Editing a minibinder against a Bacteroidales HTH luxR-type protein

The target is an HTH luxR-type domain-containing protein from Bacteroidales.

Target sequence: MTAEEFKSTILPAYGAMAATARKILGDDEIAKDAVQDVMRALWEGRERLNAVANGAAYAIRAVRNRCLDIHRQNAGTVMTAVDDVAEAIAVEKNDDLRRLELLSSAIEQLGEPRRTILRLSLSGKSGIEIARAVNMNEGTVRQHLSRSRKELRKLIIQYENI

Starting binder: MVEDWRRRVEEIRERGKKAKTEDEEFEVLLSLASLAAEVSVALVKKLRRRGEERRARKVISTFRYMMDNMSMEMLNKFLDILEEWISLLE

All structures and binding changes here are computed predictions, and none has been measured.

1. Is the predicted effect of E38R/F63M on affinity positive, negative or null? Essentially null, so the starting binder remains the reference, the design each round must beat. On the binder's second helix, E38 forms a salt bridge with target K32, whereas arginine pairs with target E29 and sits near the like charge of K32. On the third helix, methionine loses the packing of F63 against target G15 and I89. Position 38 seems able to find a partner with either charge.

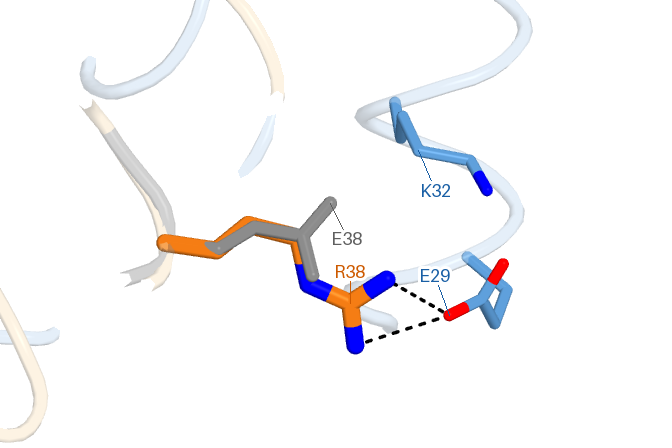
E38R beside target E29 and K32, with the old side chain gray, the new one orange and target residues blue. Throughout, dashed lines are the polar contacts of just the one model drawn; the text follows the consensus of the predictions, so the two can differ.

2. Does E22S/K45E raise, lower or preserve predicted binding? It roughly preserves it, and the reference stands. Both edits lie on the second helix. Serine keeps the contact of E22 with target W43 but loses A3 and the salt bridge to R46. K45E gives up contacts with target D83 and V85 while removing a positive charge near R22. The binder shifts, and either these contacts matter little or the losses and the relief cancel.

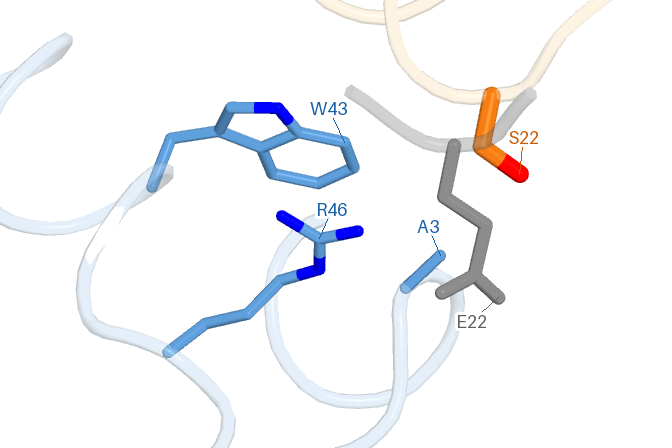
E22S with target A3, W43 and R46.

3. Is the E22K/L30I version predicted to bind better than the reference? No, it comes out poorer. L30, midway along the second helix, nestles among target Y14, Q36, M39 and R40, while isoleucine reaches only Y14 and M39. Binder S34 and A37 also lose contacts with target Y14. Since losing the R46 bridge was tolerated in round 2, likelier causes are the altered fit at 30 or the positive lysine at 22.

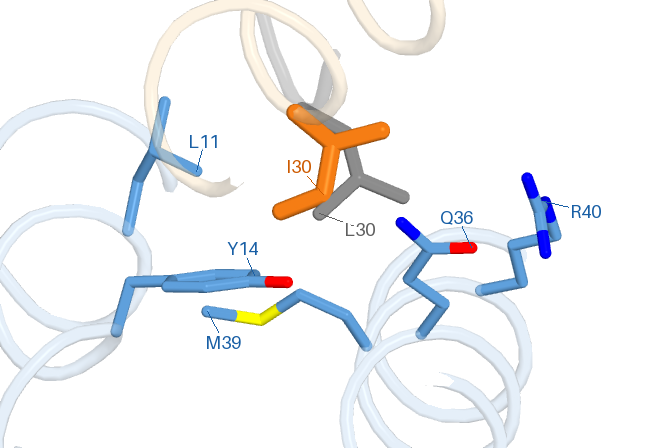
L30I among target L11, Y14, Q36, M39 and R40.

4. Tighter or looser binding after L30S/S34V? Much looser, by prediction, and the binder has no reliable placement on the target. Serine is too small and polar to replace the packing of L30, and valine cannot make the hydrogen bonds of S34 to target Y14 and Q36. Either loss could be responsible.

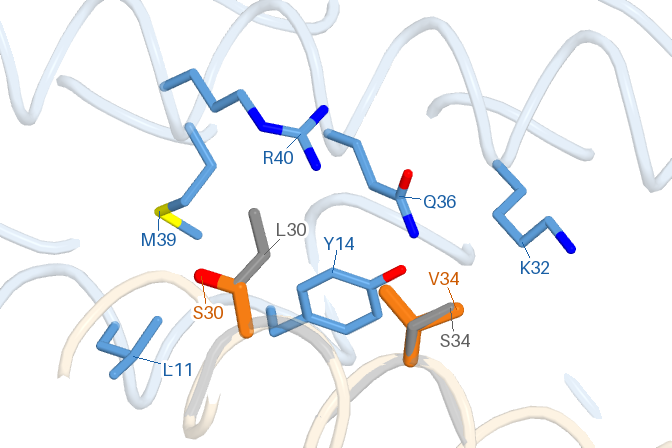
L30S/S34V laid onto the earlier pose, near target Y14, Q36, M39 and R40.

5. Suppose the budget covers only variants that improve binding: does S34E/M67E qualify? It qualifies, as predicted binding goes up, and it becomes the reference. E34 still rests on target Y14 and hydrogen-bonds to Q36, though its hydrogen bond to Y14 is gone. On the third helix, E67 keeps methionine's contact with target P12 and adds a hydrogen bond to the backbone of G15. That new bond is a plausible source of the gain, but the two edits are not separated here.

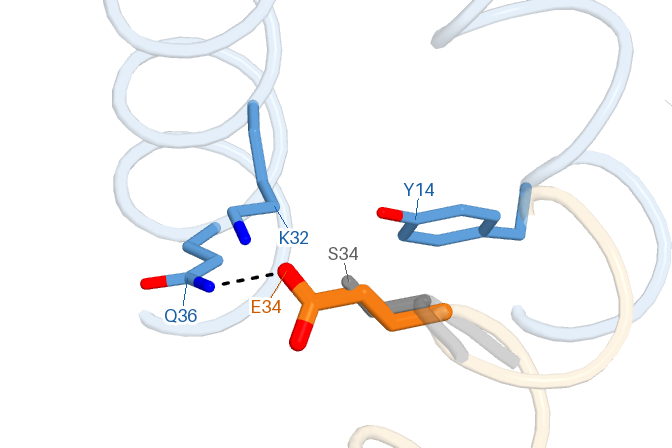
S34E with target Y14, K32 and Q36.

6. Is L30F/E67I worth synthesizing if the goal is tighter binding? No, it is predicted to bind far worse. Phenylalanine adds target L11 and Q36 to the contacts of L30, but the binder moves, perhaps to accommodate the ring. Isoleucine at 67 stays against target P12 and cannot hydrogen-bond to G15. Touching more residues need not mean fitting better.

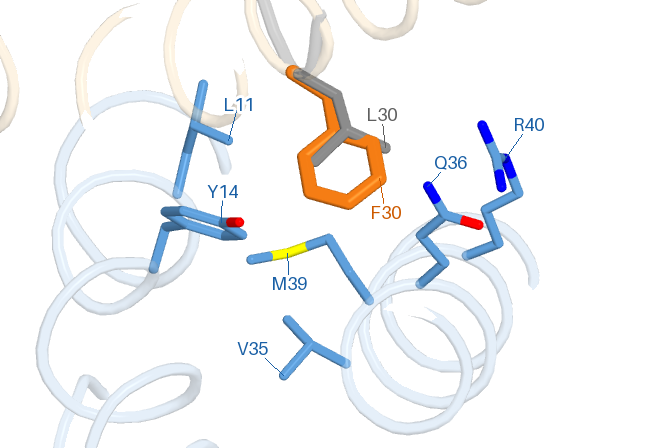
L30F among target L11, Y14, Q36, M39 and R40.

7. Is the modelled effect of D23S/L29I positive, negative or null? Strongly negative. Both sit on the second helix, where serine keeps the hydrogen bond of D23 to target W43, and isoleucine keeps the contact of L29 with target L11 but loses K7. Some packing is even gained elsewhere, so the contacts do not explain a drop this large.

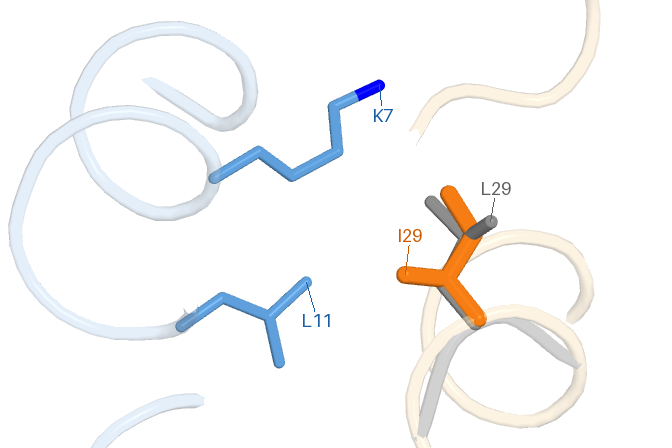
L29I with target K7 and L11.

8. Does F26M/M70W raise, lower or preserve expected binding? It lowers it greatly. F26, on the second helix, sets its ring among target F6, M39, R40 and W43. Methionine picks up K7 but loses M39 and R40, and as the binder shifts, its L30 comes away from target Y14 and R40. In a binder loop, W70 touches target L11 just as M70 does. The missing ring at 26 is the likelier cause, although tryptophan's bulk may contribute.

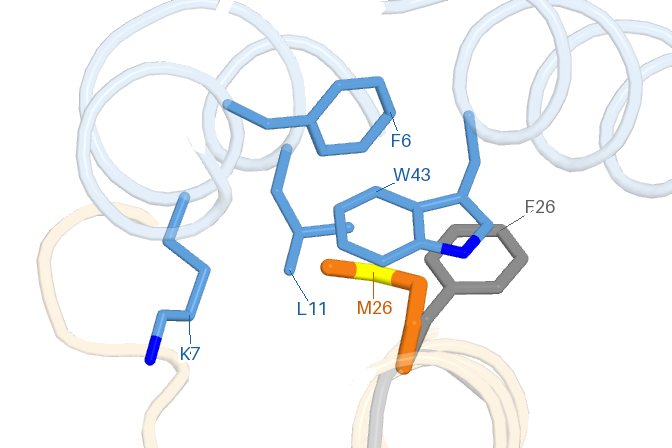
F26M with target F6, K7, L11 and W43.

9. Does the L29W/V41E version outdo the reference? No, it is predicted to be a poorer binder. Tryptophan meets the same target residues as leucine, K7 and L11. Further along the helix, V41 has no lasting contact in the reference, while glutamate forms a salt bridge with target R22. The contacts alone do not account for the loss, though the binder's shift may reflect crowding by the large ring.

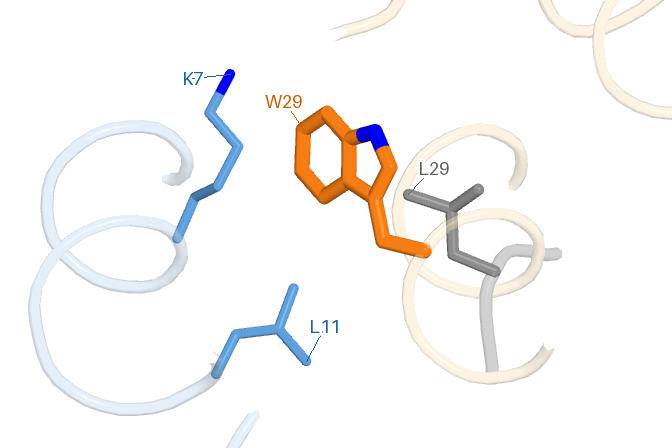
L29W against target K7 and L11.

10. Tighter or looser after R8D/E67V? Looser, in the prediction. R8D, on the first helix, removes a positive charge near target K32 but gains no partner. Valine at 67 retains target P12 and loses the hydrogen bond to G15, and the binder repositions. As in round 6, that lost bond is a reasonable suspect.

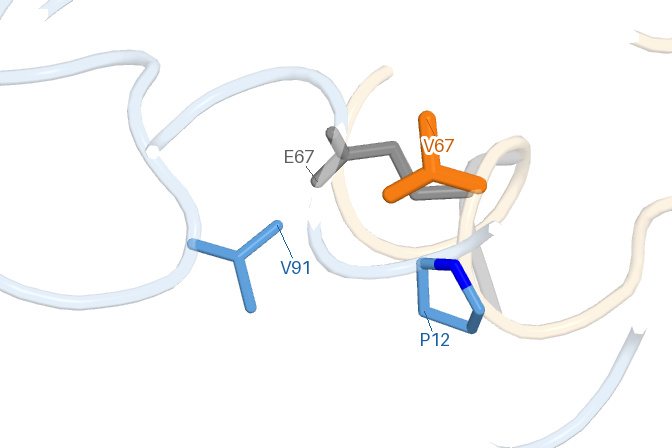
E67V with target P12 and V91.

11. With funds only for improvements, does E34K/E67R make the cut? It does not, as computed binding falls steeply. K34 keeps the contacts with target Y14 and Q36, while R67 keeps P12 but loses the G15 bond. The binder shifts, and its L30 parts from target R40. Replacing two acids with two bases may also suit this surface poorly, given target R22, K32 and R40.

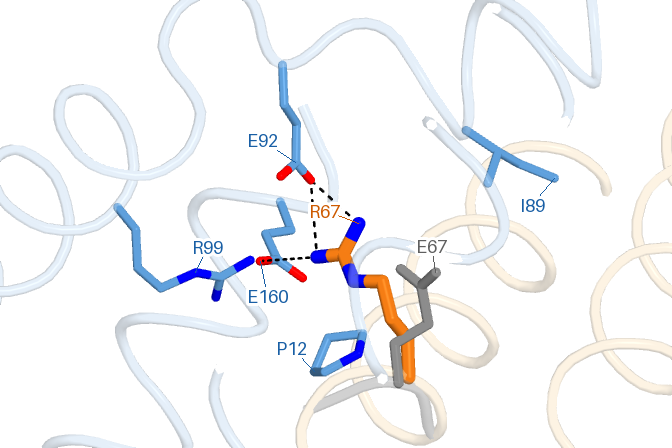
E67R with target P12, I89, E92, R99 and E160.

12. Is A37D/E38D worth making for tighter binding? Yes, probably: predicted binding improves, and this becomes the reference. On the second helix, D37 keeps alanine's packing on target Y14 and adds a salt bridge to R22. D38 retains the bridge to target K32 but lies near the like charge of D28. The pose adjusts, and the new pairing with R22 is the most apparent gain, although neither edit is tested alone.

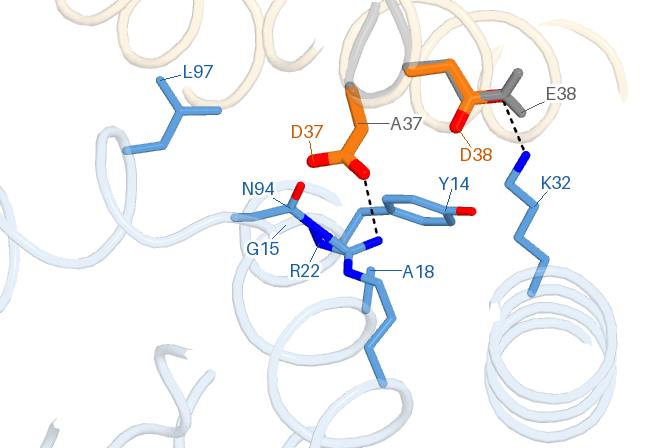
A37D/E38D with target Y14, G15, A18, R22 and K32.

13. Is the computed effect of E34S/D38Q positive, negative or null? Positive, and both edits pass into the reference. Restoring serine at 34 recovers the hydrogen bond to target Y14 alongside the one to Q36. Neutral Q38 gives up the bridge to target K32, escapes the repulsion from D28 and hydrogen-bonds to E29, as the binder resettles. This suggests that glutamate at 34 is dispensable, and that M67E may have supplied the gain in round 5.

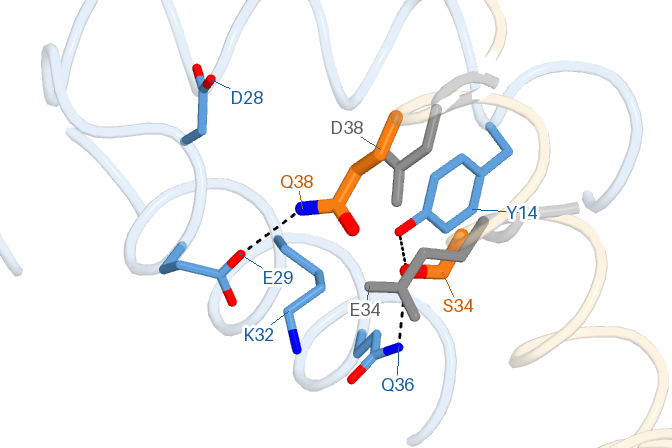
E34S/D38Q with target Y14, D28, E29, K32 and Q36.

14. Does D23Y/D68L raise, lower or preserve predicted binding? It more or less preserves it, leaving the reference in place. Tyrosine trades the hydrogen bond of D23 for packing against the same target residue, W43. On the third helix, D68 only grazes target P12, and leucine finds no consistent partner. The binder moves and its E22 loses the bridge to target R46, which again appears expendable.

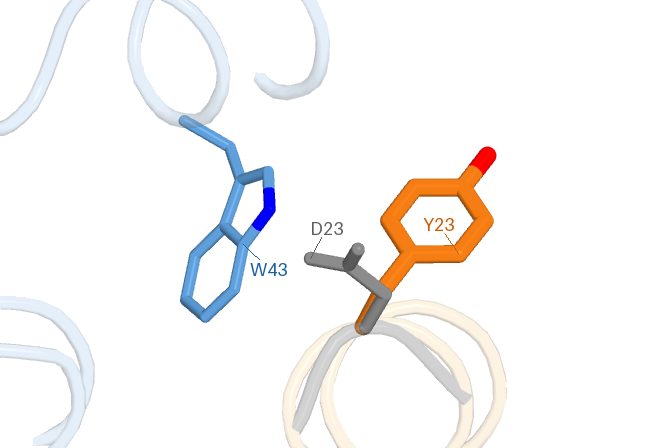
D23Y beside target W43.

15. Is the E22L/F26G version a better binder than the reference? No, it is predicted to be far poorer, with no dependable pose. Leucine cannot pair with target R46, and glycine removes the whole ring that sat among target F6, M39, R40 and W43, while also tending to weaken a helix. Because serine at 22 was tolerated, F26G is the likelier cause.

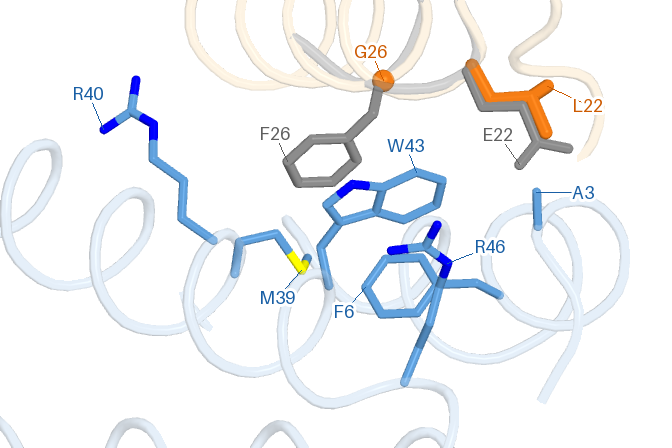
E22L/F26G laid onto the earlier pose, near target A3, F6, M39, R40, W43 and R46.

16. Tighter or looser after D37F/E67Y? Much looser, as modelled. F37 spreads over target Y14, G15, A18 and R22 but forfeits the salt bridge. Y67 touches target P12 and Y14 without the G15 hydrogen bond, and binder F63 loses its contact with G15. The added aromatic packing apparently cannot replace the two polar links.

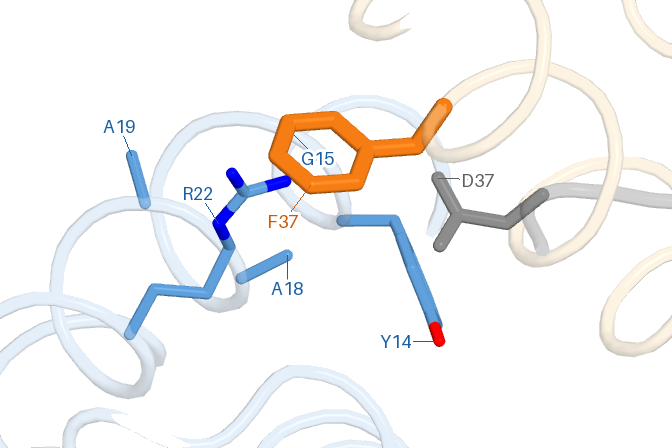
D37F with target Y14, G15, A18, A19 and R22.

17. If only improved binders can be ordered, does E22K/L30Y qualify? It does not, since expected binding drops sharply. K22 keeps target A3 and W43 but loses the bridge to R46. Y30 gains target L11 and a hydrogen bond to the backbone of Q36, yet loses R40. The binder shifts, its F26 and E27 lose their packing on target R40, and its S34 loses the bond to Q36. As with phenylalanine, a ring at 30 seems to disturb its neighbors, though the lysine may share the blame.

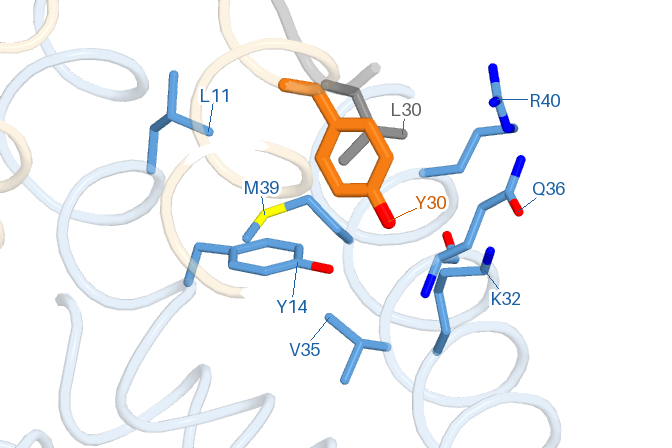
L30Y among target L11, Y14, Q36, M39 and R40.

The best design is the reference from round 13, which carries A37D/E38Q/M67E. It is predicted to bind far better than the starting binder, and its interface is modelled with confidence.

Final binder: MVEDWRRRVEEIRERGKKAKTEDEEFEVLLSLASLADQVSVALVKKLRRRGEERRARKVISTFRYMEDNMSMEMLNKFLDILEEWISLLE

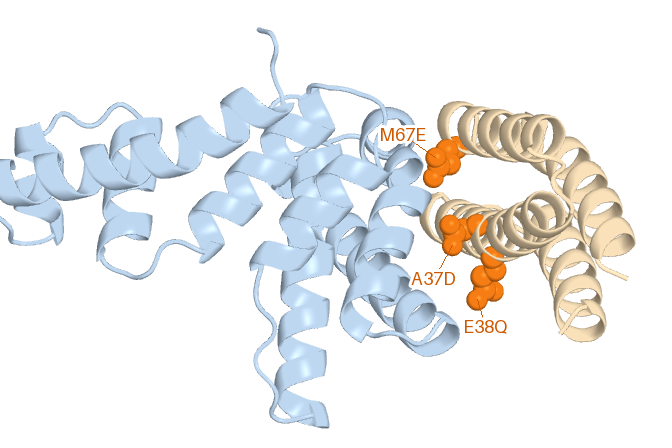
The final complex, with the target pale blue, the binder pale orange and side chains that differ from the start as orange spheres.

Every round pairs two edits, so the preferences at single positions are inferences. The predictions favor a hydrophobic core on the binder's second helix, with phenylalanine at 26 among target F6, M39, R40 and W43, and leucine at 30 against target Y14, Q36, M39 and R40. Around it they favor well-placed polar groups: serine at 34 for target Y14 and Q36, aspartate at 37 for target R22, neutral glutamine at 38 for target E29, and glutamate at 67 for the backbone of target G15. Binder positions 22, 23 and 68 look more forgiving, although both variants with lysine at 22 fare worse.

The predictions disfavor losing the ring at 26, replacing L29 with isoleucine or tryptophan, making position 30 smaller, β-branched or aromatic, and putting a hydrophobic or basic side chain in place of E67. Extra bulk brings no predicted gain here, whereas every improvement keeps the core and adds a hydrogen bond or salt bridge beside it.